Q: The target is glycosyl-4,4'-diaponeurosporenoate acyltransferase from Staphylococcus: MKTMKKYIKTAFFCSMYWLIVQLNIANLGTRIPDKYFRQKYIIFKSFNFEKHGKFWNKWFYVRKWKHKILDGHQLNQNIYDQRHLMTINTDEIEKMIIETKRAELIHWISILPVIIFNKGPRLVKYINIFYAMIANVPIIIVQRYNRPRLTQLLRILKRKGERHD

The starting design is a 64-residue minibinder: SPSSYMTPDALISDNPALSMILQAFDSGGFTDDEIDELIDLLEKSGNSGSEEIVKEYIKKFRKQ

A model of the two together, with the target as the first chain:
């Protein structure tokens, strides 16, 4: 009886903690000006083992499950006119690349709050570590899968624009 | 008013032409010139038929 009530209270605390923390980190991350993501940072660089993102789809089948992941800073009715989505332009691809970096940063930072559970019971600690990883790592992988491909497309689009100058 | 905002994954999924071009990157070793040609083909086709054009283009080069 008392042990079950303790677990229920702990589960409620953990759920509220993560909800509040994740919403705040996402909200603050969306307020970072785009200019800070235009710079080259090593954290966003595609590593050789990733083979420009192909590694993630070959071994983890990212393309098959990435559409099922919710991101807390999306869901708006009118982000794009549908006609714009049938054309591909440099500004939109640059914005997409910036947004892969923003989303990746937010989810890396969203793992760090798990550290408060280090002083608690071992079962609670390991459950929260597992949650932090499952909630954040798949989204990080998706951004690292998309970004090299978008970067290559941007290079092609800029080369096309230069030929017509 | 709040800025409307979609994740990169949602934007890619909602754009058939973009999705097909990115699949071409995944499917094989298409050169930048081949992707450039694919972009031109998609722009000429307009909204309809884009998927068929991309599939035929990929089929033509993947079997080699």
């Amino acid at each position: 009886m008392k042990t079950m009530k303790k677990y229920i209270k702990t589960a409620f605390f953990c759920s509220m903690y993560w909800l509040i923390v994740q919403l705040n980190i996402a909200n603050l991350g969306t307020r970072i000006p785009d200019k800070y993501f235009r710079q080259k940072y090593i954290i966003f660089k595609s590593f050789n083992f990733e083979k420009h993102g192909k590694f993630w789809n070959k071994w983890f089948y990212v393309r098959k499950w990435k559409h099922k992941i919710l991101d807390g800073h999306q869901l708006n009715q009118n982000i794009y006119d549908q006609r714009h989505l049938m054309t591909i332009n440099t500004d939109e691809i640059e914005k997409m690349i910036i947004e892969t970096k923003r989303a990746e940063l937010i989810h890396w930072i969203s793992i760090l709050p798990v550290i408060i559970f280090n002083k608690g019971p071992r079962l609670v600690k390991y459950i929260n570590i597992f949650y932090a990883m499952i909630a954040n790592v798949p989204i990080i992988i998706v951004q690292r899968y998309n970004r090299p491909r978008l970067t290559q497309l941007l290079r092609i689009l800029k080369r096309k624009g230069e030929r017509h100058d | 008013s709040p800025s409307s905002y979609m994740t990169p994954d949602a934007l890619i999924s909602d754009n058939p032409a973009l999705s097909m071009i990115l699949q071409a990157f995944d499917s094989g070793g298409f050169t930048d010139d081949e992707i450039d040609e694919l972009i031109d083909l998609l722009e000429k086709s307009g909204n309809s038929g884009s998927e068929e054009i991309v599939k035929e283009y990929i089929k033509k080069f993947r079997k080699q």

Where does it sit?

A: On a mostly helical surface that combines hydrophobic target residues, including Met96, Leu153 and Ile156, with basic ones, including Arg149, Lys160 and Arg163. A target loop around Met86 lies alongside. All structures and outcomes here are computed, with no experimental confirmation.

Q: Mutations are in the binder, and the parent is the best design so far. What does T7H/L22Q/D36Q do?

A: Thr7 touches target Asp71, Leu22 contacts target Arg149, and Asp36 forms salt bridges with target Lys160 and Arg163. The combination is predicted to diminish binding, so it is dropped. No reliable pose emerges, though losing hydrophobic packing and an acidic charge may contribute.

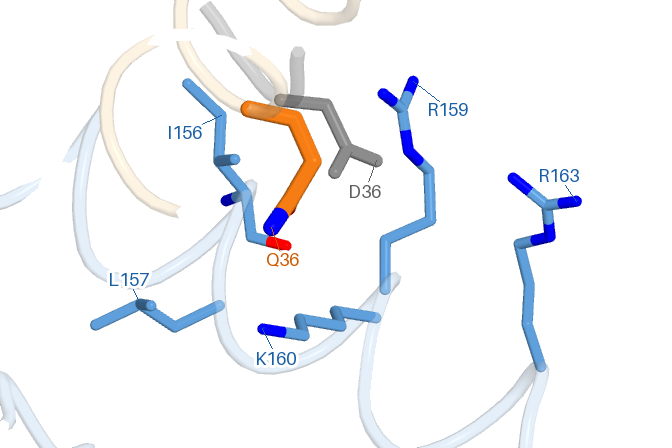
D36Q near target Lys160 and Arg163, with the old side chain gray, the new one orange and target residues blue. The close-ups each come from a single predicted structure, whose polar contacts are dashed; some don't hold up in repeat predictions, and the text doesn't count them.

Q: And Y5Q/M6F/L11E/D32P?

A: On the target, Tyr5 hydrogen-bonds to Glu99, Met6 touches Ile79, Leu11 meets Tyr80 and Met96, and Asp32 pairs with Arg155. This is a poorer predicted binder. Its placement is uncertain; proline might disturb the third helix while removing a salt bridge.

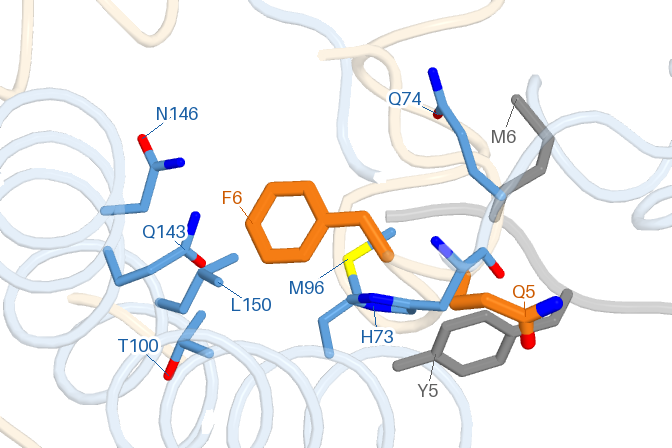
Y5Q/M6F laid onto the parent's pose, near target His73, Gln74 and Met96.

Q: What about F25I/E43Q?

A: Phe25, in the second helix, lies against target Gln152, Leu153 and Ile156; Glu43, in the third, has no steady partner. The pair is predicted to boost binding and becomes the parent. Ile25 keeps the Gln152 and Leu153 contacts, while Gln43 hydrogen-bonds to the backbone of target Ile88. Either mutation could be responsible.

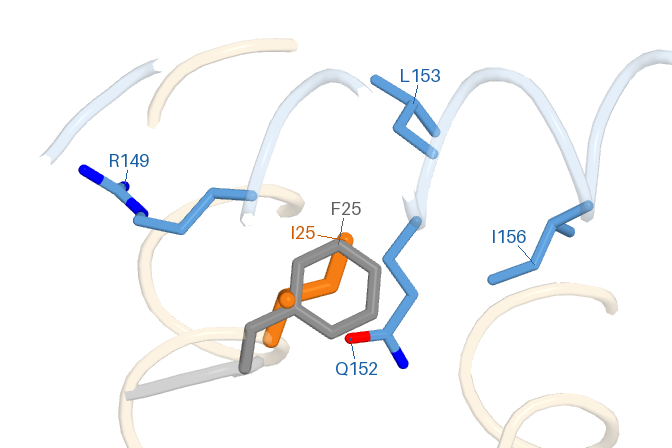
F25I beside target Gln152, Leu153 and Ile156.

Q: How does T7I/D26Y/D32S/D36Q fare?

A: Thr7 has no lasting contact in this parent, while Asp26, Asp32 and Asp36 pair with target Arg63, Arg159 and Lys160, respectively. The predicted loss is large. The binder cannot be placed confidently, plausibly because it sheds acids facing a basic surface.

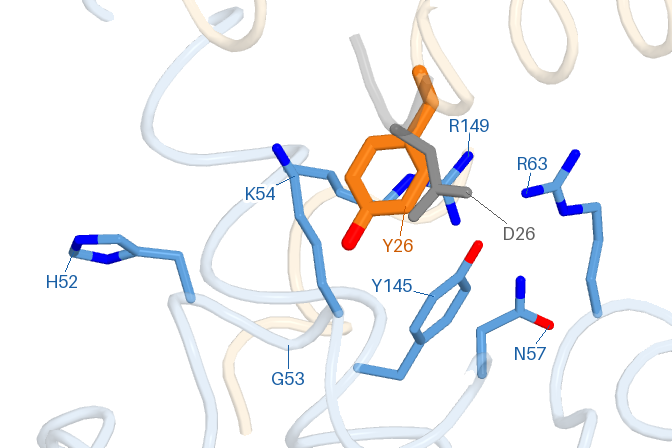
D26Y laid onto the parent's pose, near target Arg63, Tyr145 and Arg149.

Q: And Y5H/L11V/D33Q?

A: Tyr5 grazes target Glu99, Leu11 touches target Met96, and Asp33 pairs with target Arg159. Predicted binding is essentially unchanged, so the parent stays. In a shifted pose, His5 hydrogen-bonds to target Thr30 and Glu99, Val11 still reaches Met96, and Gln33 loses the salt bridge. Gains and losses may cancel.

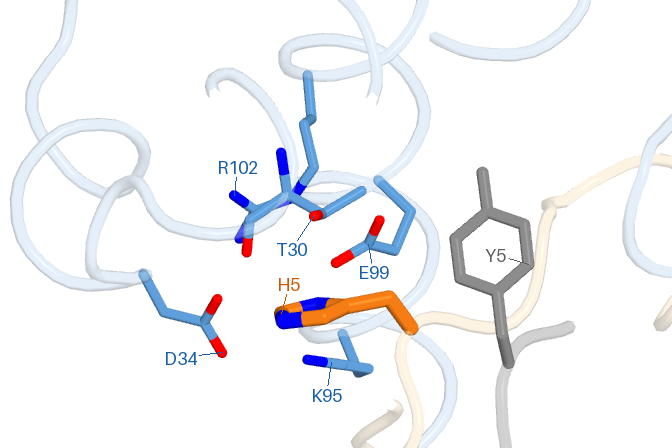
Y5H with target Thr30 and Glu99.

Q: What happens with D9E/D14A/D36E?

A: In the first helix, Asp9 engages target Lys66 and Asn146, and Asp14's backbone bonds to target His84. Asp36 pairs with target Lys160 and Arg163. These mutations are predicted to stabilize the complex and are kept. Both glutamates retain those partners, Glu36 adds target Arg159, and Ala14 brushes target Gln82. Longer acids may reach the basic groups more easily.

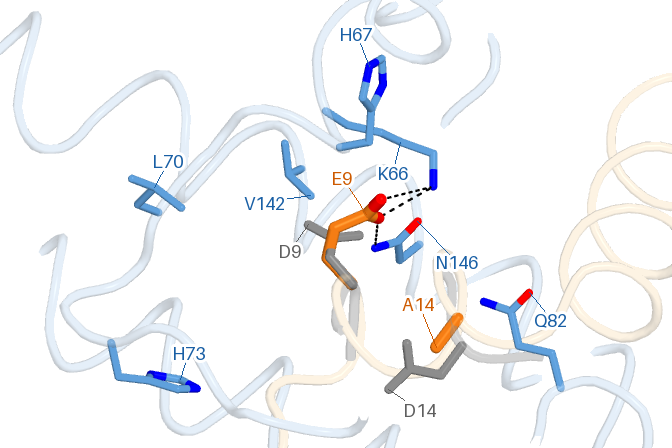
D9E/D14A with target Lys66, Gln82 and Asn146.

Q: What about P8A alone?

A: Pro8, in the first helix, rests on target Glu99 and Thr100. The swap is predicted to be harmless but offers no advantage and is not kept. Ala8 touches target Met96 instead, suggesting that the ring is dispensable.

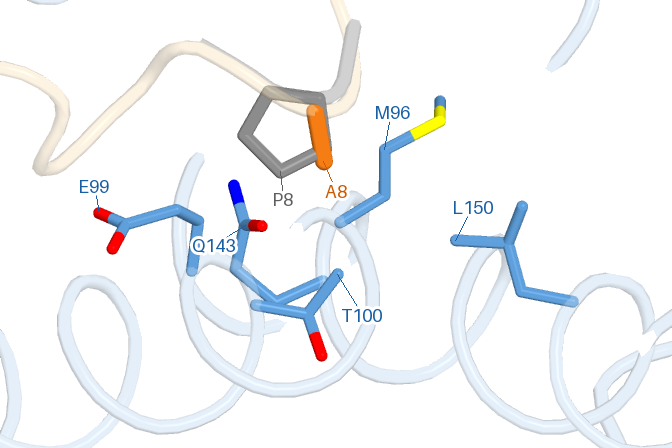
P8A near target Met96, Glu99 and Thr100.

Q: And L11Q/S13Q/Q23D/S45A?

A: Leu11 contacts target Met96 and Ser13 skims target His67; Gln23 and Ser45 lack steady partners. This better predicted binder becomes the parent. Gln11 still meets Met96, Gln13 hydrogen-bonds to the His67 backbone, Asp23 pairs with target Arg63, and Ala45 stays free. The added polar contacts may explain the gain, though neither is tested separately.

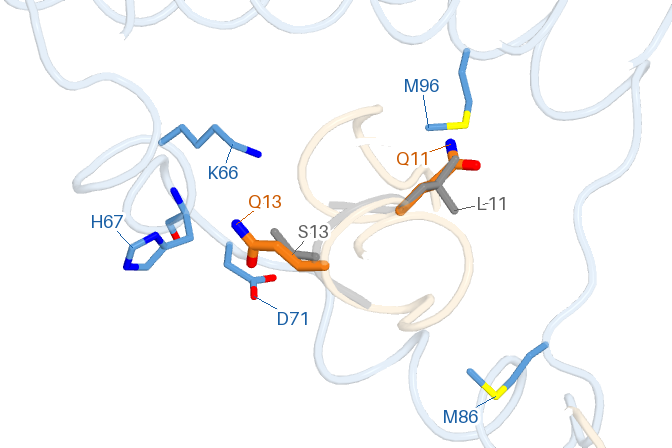
L11Q/S13Q with target His67 and Met96.

Q: What does Y5D/I21R/G28L do?

A: Tyr5 touches target Glu99, Ile21 sits against target Ile88 and Leu153, and Gly28 just reaches target Lys54. The set is predicted to be very harmful. There is no dependable pose, but arginine at a hydrophobic contact and aspartate beside a glutamate both look unfavorable.

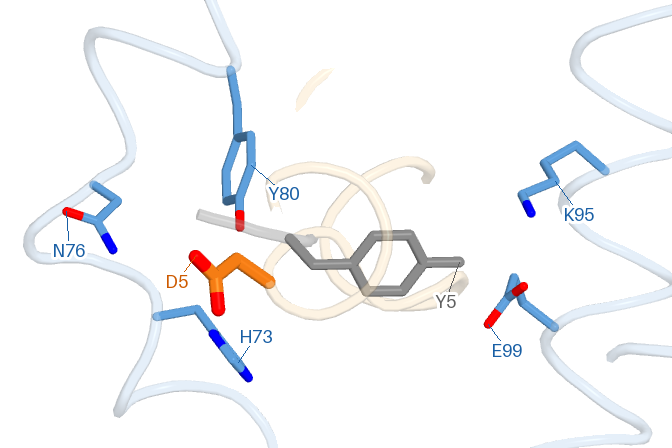
Y5D near target Lys95 and Glu99.

Q: And F30Y?

A: Phe30 is a loop residue without a steady target contact. Predicted binding stays level, and the parent is retained. Tyr30 finds no partner either, so its hydroxyl probably adds little.

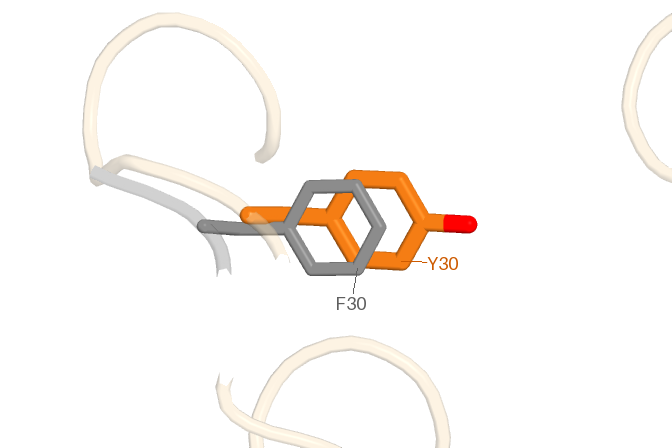
F30Y, with no target residue close enough to draw.

Q: How about L42Q?

A: Leu42, in the third helix, only grazes target Met86. This is a predicted gain, and it is carried forward. Gln42 packs against target Ile88 and hydrogen-bonds to its backbone. The amide probably helps by satisfying a backbone group, which leucine's side chain cannot do.

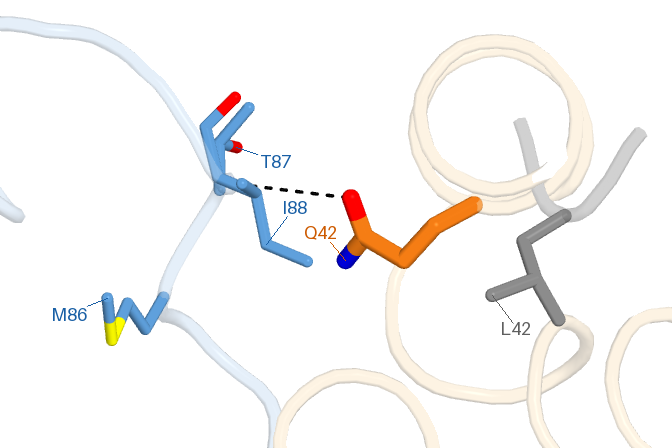
L42Q beside target Met86, Thr87 and Ile88.

Q: What comes of P8K/A14Q/I25V/D33Q?

A: On the target, Pro8 touches Glu99 and Thr100, Ala14 brushes Arg83, Ile25 meets Gln152 and Leu153, and Asp33 pairs with Arg159 and Arg163. The design is predicted to destabilize the complex greatly. The binder shifts: Gln14 bonds to the backbone of target Lys66, but Lys8 makes little contact, Val25 loses Leu153, and Gln33 disengages. Lost packing and charge pairing may both matter.

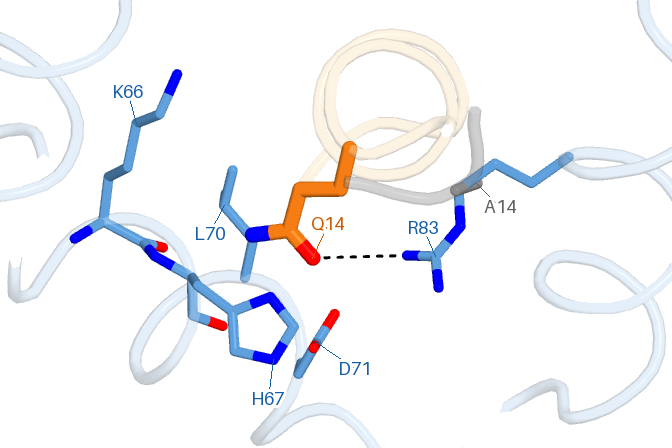
A14Q near target Lys66 and Leu70, with the parent laid onto the new pose.

Q: And L18V/N47M?

A: Leu18, in the second helix, nestles against target Met86, Ile88 and Met96; loop residue Asn47 hydrogen-bonds to the backbone of target Leu85. The result is a predicted loss. In an altered pose, Val18 touches target Ile88 and Ile93, while Met47 has no stable contact. Shorter reach and the missing amide are plausible causes.

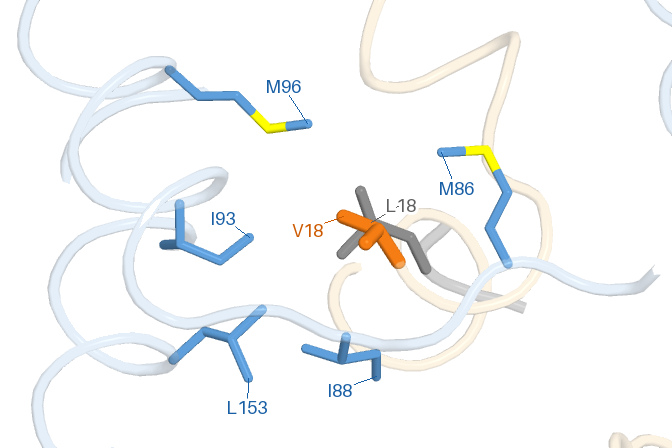
L18V among target Met86, Ile88, Ile93 and Met96.

Q: What about E9R/Q13H/I25W?

A: Glu9 pairs with target Lys66, Gln13 touches target His67, and Ile25 meets target Gln152 and Leu153. Together the mutations are predicted to be harmful. The pose moves, with Arg9 pairing with target Glu92 but nearing positively charged target Arg83 and Lys95. His13 scarcely reaches His67, and Trp25 adds target Ile156. Charge reversal may displace the first helix.

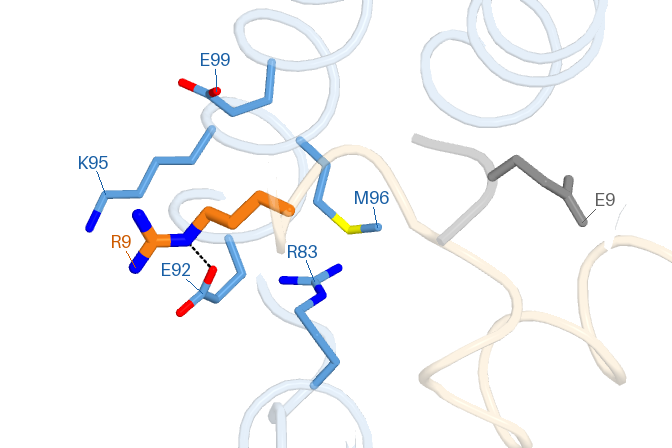
E9R near target Arg83, Glu92 and Lys95, with the parent laid onto the new pose.

Q: And S4D/T7S/K59E?

A: Ser4 and Thr7, in the opening loop, and Lys59, in the fourth helix, have no steady target contacts. The trio is predicted to be helpful and joins the parent. Asp4 brushes target Lys95, Ser7 brushes target Gln74, and Glu59 remains free, while binder Ser1 gains a hydrogen bond to target Glu92. These light contacts explain little; extra negative charge may suit the basic site.

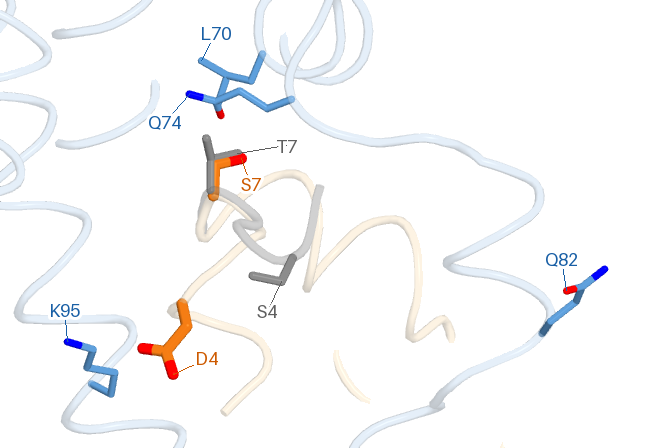
S4D/T7S with target Gln74 and Lys95.

Q: How does S3K/D33Q/Q42R fare?

A: Ser3 touches target Lys95, Asp33 pairs with target Arg159 and Arg163, and Gln42 bonds to the backbone of target Met86 and Ile88. This design is predicted to diminish binding. The binder shifts, and all three new residues make little or no contact. Added positive charge and lost hydrogen bonds probably contribute.

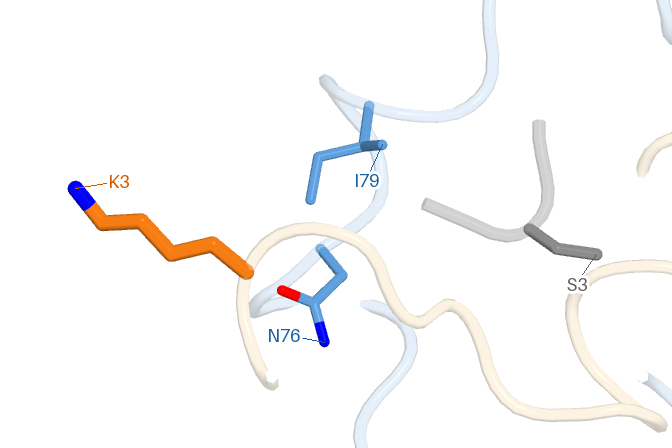
S3K near target Asn76 and Ile79, with the parent laid onto the new pose.

Q: What does I12L/L22F/N47S do?

A: Ile12 touches target Met96, Leu22 lies against target Arg149, Leu150 and Leu153, and Asn47 bonds to the backbone of target Leu85. It makes a poorer predicted binder. Leu12 has only glancing contacts, Phe22 trades Leu153 for target Asn146, and Ser47 moves to target His84. Side-chain shape may matter as much as hydrophobicity.

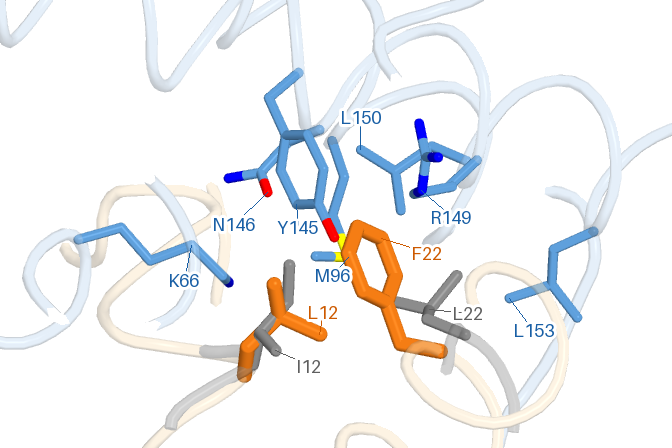
I12L/L22F with target Met96, Asn146, Arg149 and Leu153.

Q: And P16I/I25V?

A: Pro16, early in the second helix, has no steady partner; Ile25 meets target Gln152 and Leu153. A large predicted loss follows. The pose changes, Ile16 stays off the target, and Val25 keeps only Leu153. Valine may be too small, or proline may help position the helix.

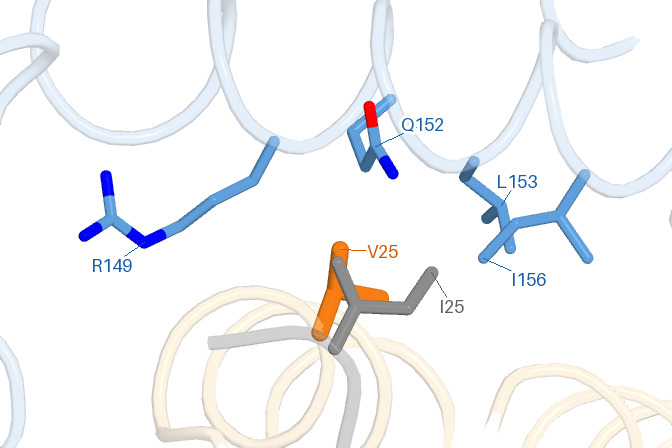
I25V beside target Gln152 and Leu153.

Q: Which design is best overall?

A: The one combining F25I/E43Q, D9E/D14A/D36E, L11Q/S13Q/Q23D/S45A, L42Q and S4D/T7S/K59E. It is a far better predicted binder than the start, with a confidently modelled interface. Its sequence is: SPSDYMSPEAQIQANPALSMILDAIDSGGFTDDEIEELIDLQQKAGNSGSEEIVKEYIEKFRKQ

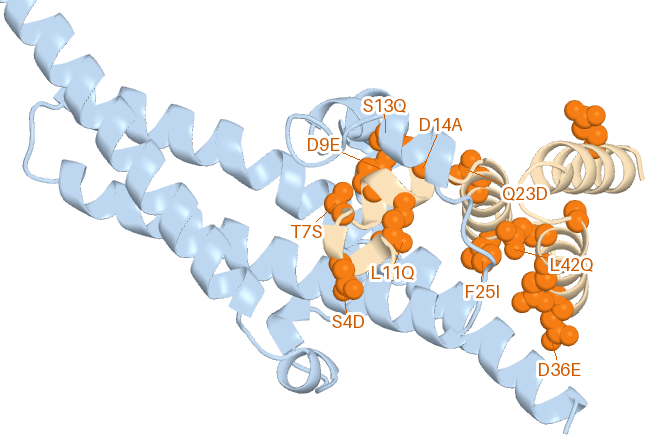
The final complex, with the target pale blue, the binder pale orange and side chains that differ from the start as orange spheres.

Q: What does this target want from a binder?

A: The predictions favor acids around a hydrophobic center. Binder Glu9 pairs with target Lys66, binder Asp23 with target Arg63 and Arg149, and binder Asp32, Asp33, Glu36 and Asp40 with the target's basic stretch from Arg155 to Arg163. Aliphatic binder residues Ile12, Leu18, Leu22, Ile25, Ile35 and Ile39 cover target Met96, Leu153 and neighboring side chains. Amides at binder positions 15, 42, 43 and 47 hydrogen-bond to the target backbone from Leu85 to Ile88, though only Gln42 shows its predicted benefit in isolation.

The predictions disfavor designs that add positive charge, strip several interface acids, or shrink binder Leu18 or Ile25 to valine. Those warnings come from combined mutations, so each residue's share remains uncertain.